Nanobody designs against a Streptomyces GlxA family transcriptional regulator

The starting design is a 113-residue nanobody that sits against a largely helical surface of its target, a GlxA family transcriptional regulator from Streptomyces. Every structure and effect on binding described here is a computational prediction, not a measurement.

Target sequence, possibly one domain of the protein: RDVARELVVFMARPGGQSQFSARLAPRTARHPVVRRVMDAVGADPAAPHSLESLAVAVGVSARHLSRLFRAETGTTTGQYVESVRLEAAQVLLESGDDPVDTVARASGFGSSETMRRVFQHALGIAPTAYRARFRTTTPHGLA

Starting nanobody: DVQLVESGGGLVQPGGSLRLSCAASESNFGFIVIAWYRQGPGEQRELVAVIFSTGRTNYADSVKGRFTISRDNAKNMVYLLMSNLRPEDTAVYYCNRLFGDPWGQGTQVTVSS

Here is the predicted structure of the unmutated complex.
Amino acid sequence: RDVARELVVFMARPGGQSQFSARLAPRTARHPVVRRVMDAVGADPAAPHSLESLAVAVGVSARHLSRLFRAETGTTTGQYVESVRLEAAQVLLESGDDPVDTVARASGFGSSETMRRVFQHALGIAPTAYRARFRTTTPHGLA
Amino acid sequence: DVQLVESGGGLVQPGGSLRLSCAASESNFGFIVIAWYRQGPGEQRELVAVIFSTGRTNYADSVKGRFTISRDNAKNMVYLLMSNLRPEDTAVYYCNRLFGDPWGQGTQVTVSS
């Protein structure tokens, strides 16, 4: 019965450093422009971070940012934004009891249906099941 | 569903090294959170290492400092570099999404005593 709890303990690790935290920034990129994009996305995952808006924010063309970001990270800014949003949603699911719709809006997915599809694709699990695996059971007798 | 195929297992002496590979058929691979699991003889499957879509990693205490998970998004590959191998690392190793349900055949790693 504790296979799911063993996975949660590995990821939650009481008494150790959590490397699972959604707030933890990715590896520092060597290119200053890419680092600025990653920092901006990490600071506010729910903001509309289009390729165009990020390019304006860091002072390059969208085409240049797209090529540079892929060269430095192996992924796109859009995929990176969704990855950061995924981690933000994981933190909210782990640390609170907000409804899934509220978590989806706060983390930047917009809707619980979108967040569910992303969770299923990226992690293999639905958001409600994810939360359940990070929780202790409700104390007996509590209604 | 994402299809993931493990390879790179084999027989190795204690103290040796081996690199396992995890190939994905999915083009959007860089978004997927990939984990390596292992199952030794008569044991339950255990989580060994995780690489998140942001590039962050996490390791089981039993392998920390000896194993390194990495990804190459251009090739749709995840790797597990295992160093300083011990007989207790003998297991079938599987890669999957962190909470994925259908499992592949895995790849056998045997560390001879």

Numbering runs sequentially along each chain, without an antibody scheme. The binder's CDR1 and CDR3 loops gather around the target's His121, Ala122 and Leu123. CDR2 reaches from the target's Phe10 and Met11 to its Ser83 and Glu87, with framework residues touching the edges. Each design is compared with the parent, the best design so far, whose sequence carries forward until another design replaces it.

1. Is the F31W variant predicted to be the better binder? No, it is predicted to be worse. In CDR1, Phe31 nestles among the target's Glu82, Val118, His121 and Ala122, whereas the tryptophan variant cannot be placed reliably. The larger ring may not fit this hollow.

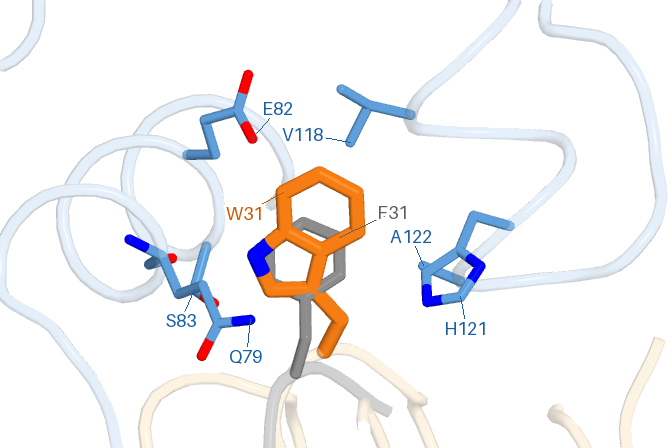
F31W near the target's Glu82, Val118, His121 and Ala122, with the old side chain gray, the new one orange and target residues blue. Each close-up shows one of several predicted models, with close polar atoms joined by dashes; some don't hold up in repeat predictions, and the text doesn't count them.

2. Could F31W, N58R and L98F together give the binder a tighter hold? No, the predicted hold is far looser. In the parent, Asn58 of CDR2 rests against the target's Phe10, and Leu98 of CDR3 against its Met11 and Leu123. The variant has no dependable placement. It fares worse than F31W alone, suggesting that at least one added mutation hurts, perhaps through crowding.

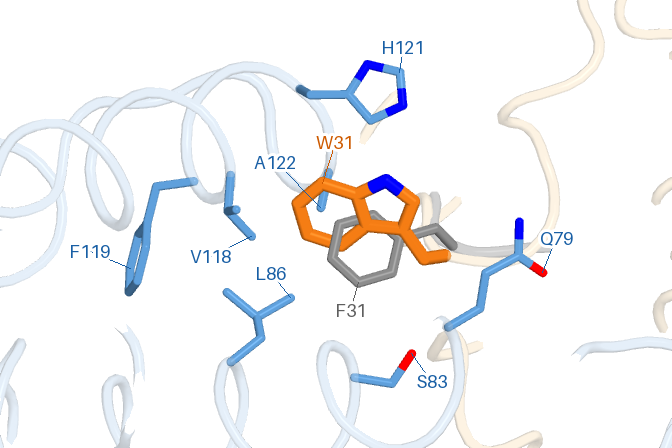
F31W, with the variant laid onto the parent's pose, near the target's Val118, His121 and Ala122.

3. Does the V33Y, F99S variant retain, exceed or fall short of the parent's predicted binding? It falls far short. Val33 in CDR1 and Phe99 in CDR3 form backbone hydrogen bonds with the target's Ala122 and Leu123, respectively. Both lean on Leu123, and Phe99 also reaches the target's Leu7, Ile125 and Tyr130. No convincing complex emerges for the variant. Either added bulk at 33 or the missing ring at 99 could be responsible.

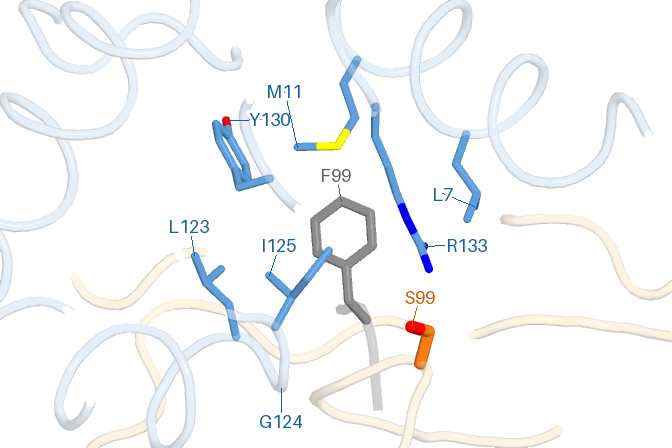
F99S, with the variant laid onto the parent's pose, near the target's Leu7, Leu123, Ile125 and Tyr130.

4. Is I32L expected to make the binder stick better? Yes, predicted binding improves greatly, and this design becomes the parent. Both side chains at this CDR1 position touch the target's His121, but the binder settles differently. Phe31 loses contact with His121, and Arg97 with the target's Leu123 and Gly124. These losses do not explain the gain, though moving the side chain's branch away from the backbone may let the loop seat more comfortably.

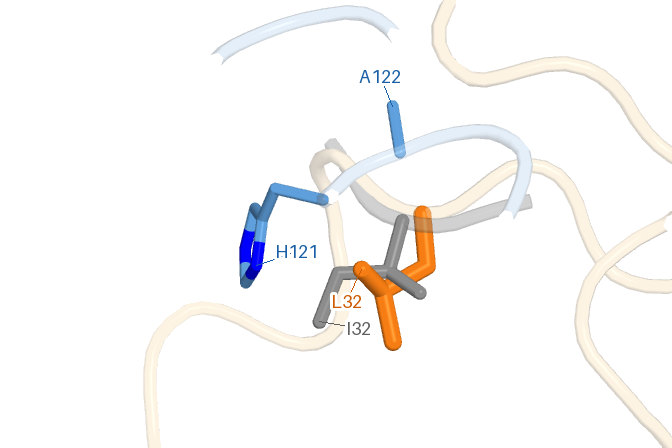
I32L beside the target's His121 and Ala122.

5. Do F52M and S53G raise predicted binding? They do, and both pass into the new parent. In CDR2, Phe52 had come to lie against the target's Ala22 and Ala25, while Met52 reaches its Glu87. Gly53 gives up serine's hydrogen bond to the target's Ser83. Meanwhile, the binder's Asn58 gains a hydrogen bond to the target's Phe10 backbone and contact with Phe20. A more pliable loop may fit better, but neither mutation can be credited alone.

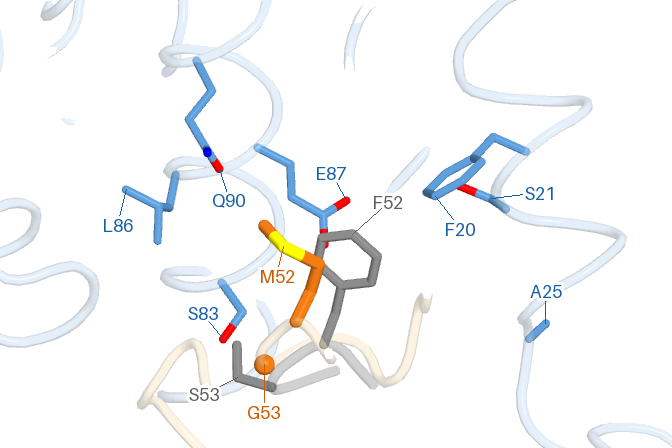
F52M and S53G near the target's Ala25, Ser83 and Glu87.

6. Is the T54D, N58F variant predicted to be the better binder? No, it is predicted to be far worse. Thr54 in CDR2 sits against the target's Tyr80, Ser83 and Val84 and hydrogen-bonds to its Glu87. Asp54 forms a salt bridge with the target's Arg27 but puts negative charge near Glu87. Phe58 trades the target's Phe10 and Phe20 for Leu7, and the binder moves, bringing its Arg56 near Arg27. Repulsion and lost packing plausibly outweigh the salt bridge.

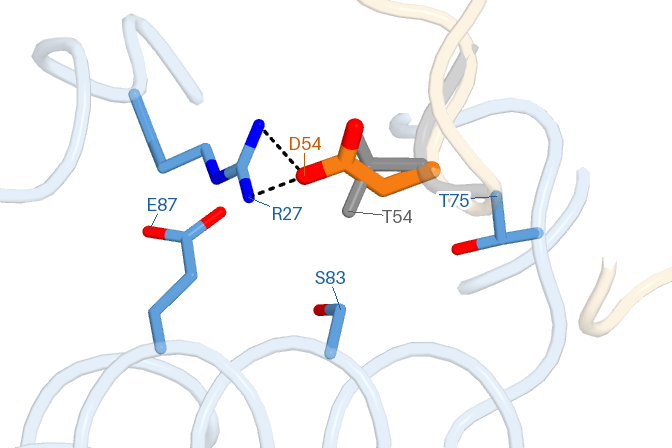
T54D, with the parent laid onto the new pose, near the target's Arg27, Ser83 and Glu87.

7. Could E26I give the binder a tighter hold? No, the predicted hold stays similar, and the parent is kept. Neither side chain at this CDR1 position makes lasting contact with the target. Elsewhere, the binder's Arg56 gains a hydrogen bond to the target's Ala25 backbone while Asn58 loses its bond to Phe10, changes that may offset each other.

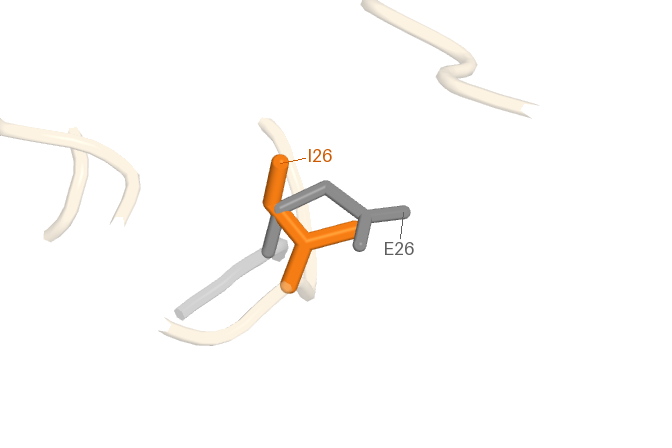
E26I, with no target residue close enough to be drawn.

8. Does the G100S variant retain, exceed or fall short of the parent's predicted binding? It falls short. Gly100 in CDR3 only grazes the target's Leu123, and serine adds little more than glancing contacts. The binder repositions, and its Asp101 gains a salt bridge with the target's Arg133. However, Phe99 loses both its packing and its backbone bond with Leu123. Glycine probably permits the loop shape that this pairing needs.

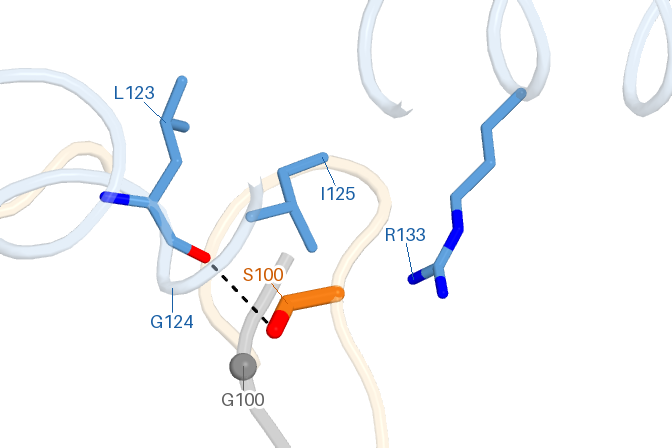
G100S near the target's Leu123, Gly124, Ile125 and Arg133.

9. Are M52K and N58V expected to make the binder stick better? No, predicted binding stays roughly level, so neither is kept. Lys52 lies against the target's Glu87 as methionine did. Val58 still touches the target's Phe10 but loses the hydrogen bond and the Phe20 contact, while the binder's Asp61 gains a salt bridge with the target's Arg13. Both positions seem to allow some variation, although opposing effects could be cancelling.

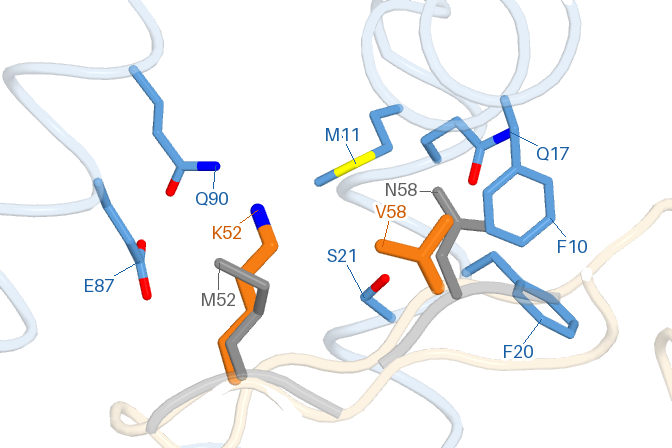
N58V and M52K near the target's Phe10, Phe20 and Glu87.

10. Do N58Y and R97D raise predicted binding? They don't; they lower it sharply. Arg97 in CDR3 hydrogen-bonds to the backbone of the target's Gln120 and His121, where carbonyls near a helix end should welcome positive charge. Aspartate is short and negative, and tyrosine needs more room than Asn58 had beside the target's Phe10. With no trustworthy placement for the variant, either explanation remains possible.

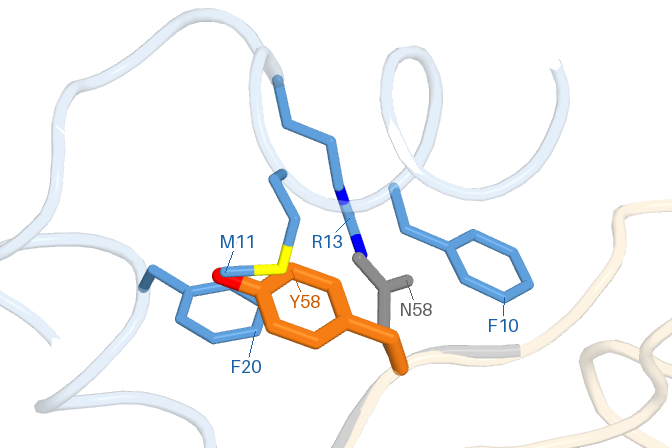
N58Y, with the variant laid onto the parent's pose, near the target's Phe10, Met11 and Phe20.

11. Is the E26I, N28D, Y59W variant predicted to be the better binder? Yes, it is predicted to be better, and all three mutations enter the parent. In CDR1, Asn28 hydrogen-bonded to the target's Gln79, whereas Asp28 bonds to and rests against its His121, which Ile26 just brushes. In CDR2, Tyr59 skimmed the target's Phe10, while Trp59 lies against its Ala25. Since E26I alone changed little, the gain probably involves one or both of the others.

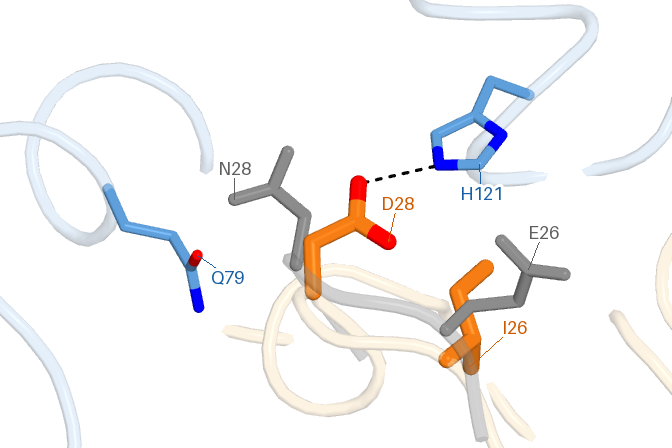
N28D and E26I near the target's Gln79 and His121.

12. Could D28R, L32T and F99K give the binder a tighter hold? No, the predicted hold is far looser, and the complex is too uncertain to read. Asp28 and Leu32 both engaged the target's His121, and Phe99 covered the patch around its Leu123 and Ile125. Reversing a charge, shortening the leucine and putting lysine on a mostly nonpolar patch could each do harm.

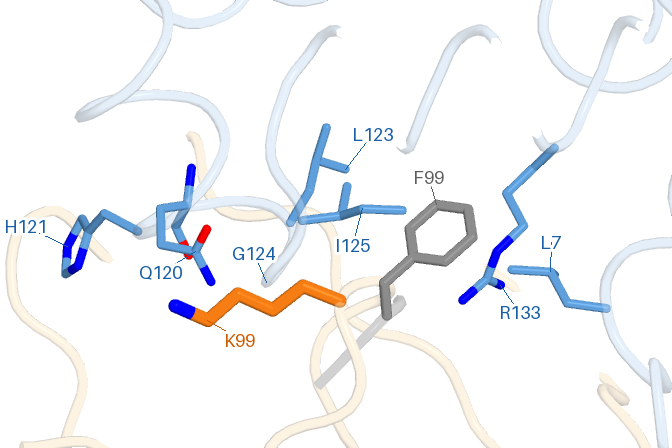
F99K, with the variant laid onto the parent's pose, near the target's Leu7, Leu123, Ile125 and Arg133.

13. Does the F31G, T54Y variant retain, exceed or fall short of the parent's predicted binding? It falls far short. Gly31 vacates the hollow that phenylalanine filled, keeping only a faint touch on the target's Ala122. Tyr54 lies against the target's Thr75, Gln79 and Ser83, without threonine's bond to Glu87. The binder's altered position also brings its Asp28 near the target's like-charged Glu82. Losses in both loops probably contribute.

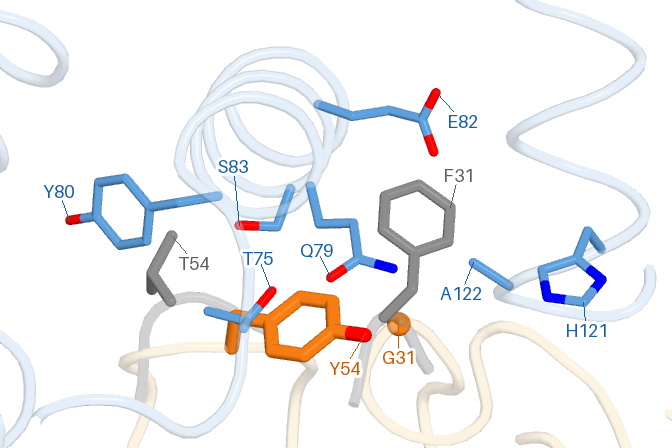
T54Y and F31G near the target's Thr75, Gln79, Ser83 and Ala122.

14. Are D28A, F31N and R97V expected to make the binder stick better? No, predicted binding becomes much worse. Ala28 bonds to the target's His121 only through its backbone. Asn31 hydrogen-bonds to the target's Glu82 and Ser83 but abandons the ring's packing. Val97 touches the target's Leu123 and cannot make arginine's bonds to Gln120 and His121. The new contacts apparently do not repay these combined losses.

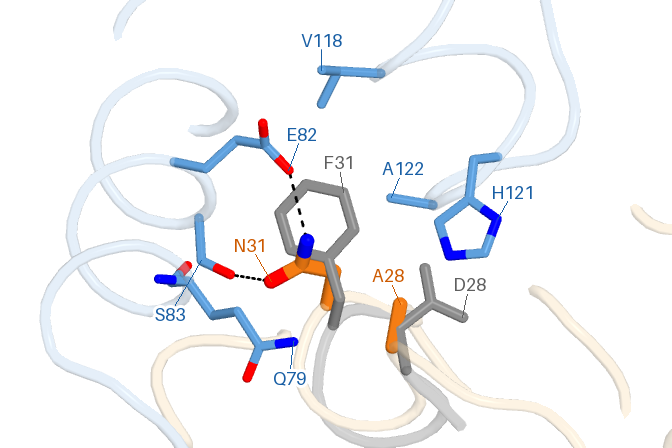
F31N and D28A near the target's Glu82, Ser83 and His121.

15. Does V33A raise predicted binding? It doesn't; it lowers it. Alanine preserves the backbone bond to the target's Ala122 but no longer reaches its Leu123, and the binder's Leu98 loses that contact too. Valine's two methyl groups seem to hold a small hydrophobic cluster together.

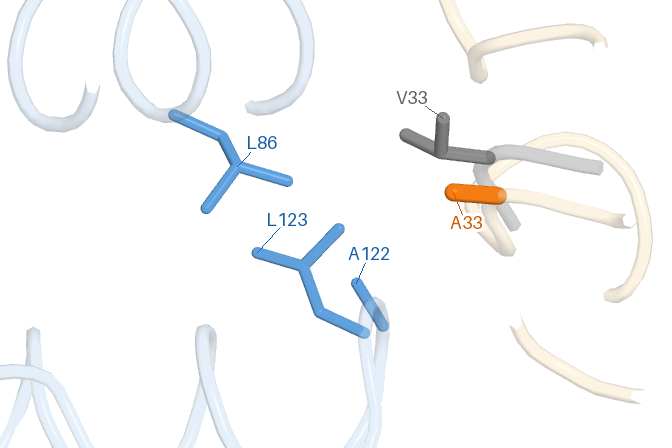
V33A near the target's Leu86, Ala122 and Leu123.

16. Is the T54M, T57M, F99Q variant predicted to be the better binder? No, it is predicted to be far worse. Met54 keeps threonine's neighbours but cannot supply its hydrogen bond to the target's Glu87. Met57 in CDR2 loses the backbone pairing with the target's Ala25. Of Phe99's broad footprint, glutamine retains only the target's Ile125. The binder is displaced, its framework Leu47 leaving the target's Leu7 and Phe10, and any of the three mutations could contribute.

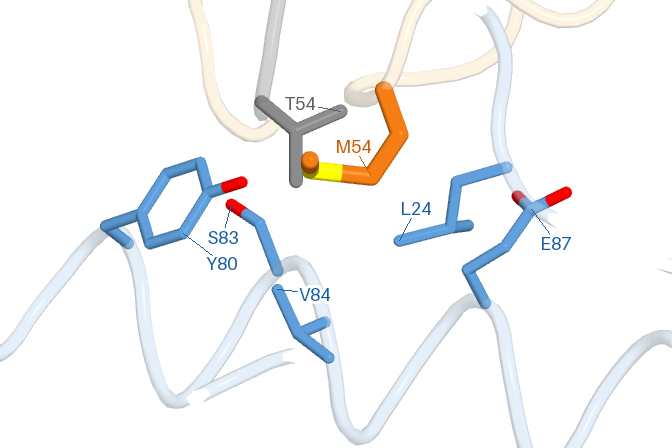
T54M near the target's Tyr80, Ser83, Val84 and Glu87.

17. Could V50P give the binder a tighter hold? No, the predicted hold is looser. Val50 in CDR2 touches the target's Phe20, while proline finds no steady partner. The binder's Asn73 also loses its hydrogen bond to the target's Thr73 backbone. Proline lacks an amide hydrogen and may distort the strand supporting the loop.

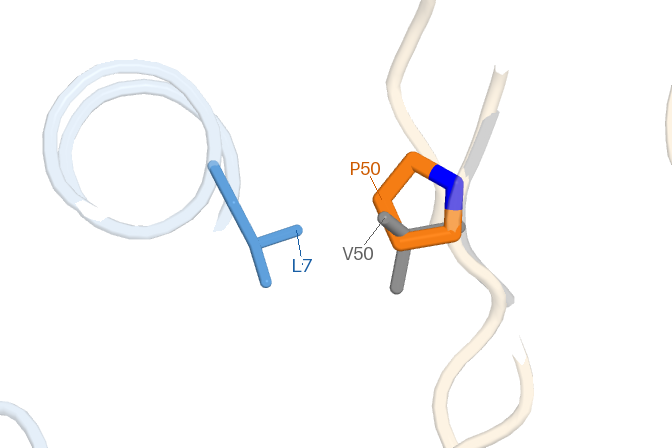
V50P, with the parent laid onto the new pose, near the target's Leu7.

18. Does the R97S variant retain, exceed or fall short of the parent's predicted binding? It falls far short. Serine loses arginine's bonds to the target's Gln120 and His121 backbone and merely skims Ala122 and Leu123. The binder's neighbouring Leu98 also lets go of the target's Leu7 and Leu123. This single mutation shows that Arg97 matters in its own right, probably for its reach and hydrogen-bond donors, consistent with the aspartate and valine designs.

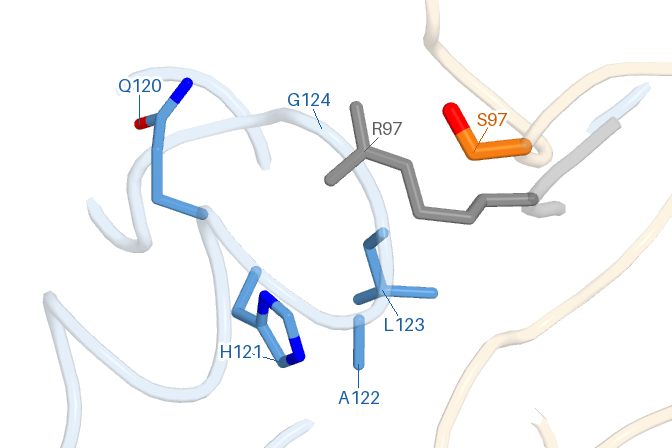
R97S near the target's Gln120, His121, Ala122 and Leu123.

The best design overall is design 11, carrying E26I, N28D, I32L, F52M, S53G and Y59W. It is predicted to bind far better than the start, with a confidently modelled interface.

Final nanobody: DVQLVESGGGLVQPGGSLRLSCAASISDFGFLVIAWYRQGPGEQRELVAVIMGTGRTNWADSVKGRFTISRDNAKNMVYLLMSNLRPEDTAVYYCNRLFGDPWGQGTQVTVSS

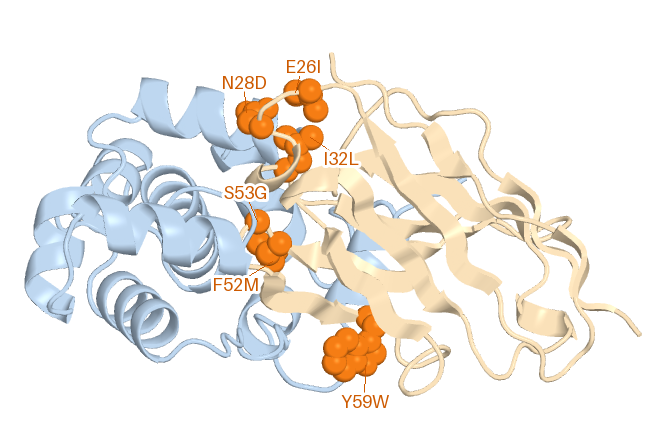
The final complex, with the target pale blue, the binder pale orange and side chains that differ from the start as orange spheres.

The predictions favor a close fit around the target's Gln120 to Leu123. Single mutations support the binder's Arg97 for bonding to that backbone, Leu32 against His121, Val33 against Leu123, and Phe31 over the larger tryptophan. Gly100 appears to preserve the backbone pairing of Phe99, whose ring covers a largely nonpolar patch alongside Leu98. Every replacement of Phe99 fared badly, though always with other mutations.

In CDR2, they favor Val50 against the target's Phe20 and a small, neutral hydrogen-bond donor, Thr54, beside its Glu87. The evidence for Thr54 comes from combined mutations, as does that for Met52 with Gly53, and for Asp28 in CDR1 with Trp59. Positions 26 and 52 appear more forgiving, and 58 accepted valine in one pairing.

The predictions argue against proline at 50, shorter side chains at 33 or 97 and, less certainly, negative charge at 54 or bulky residues at 58. A new salt bridge is no guarantee of better predicted binding when it costs existing packing and backbone hydrogen bonds.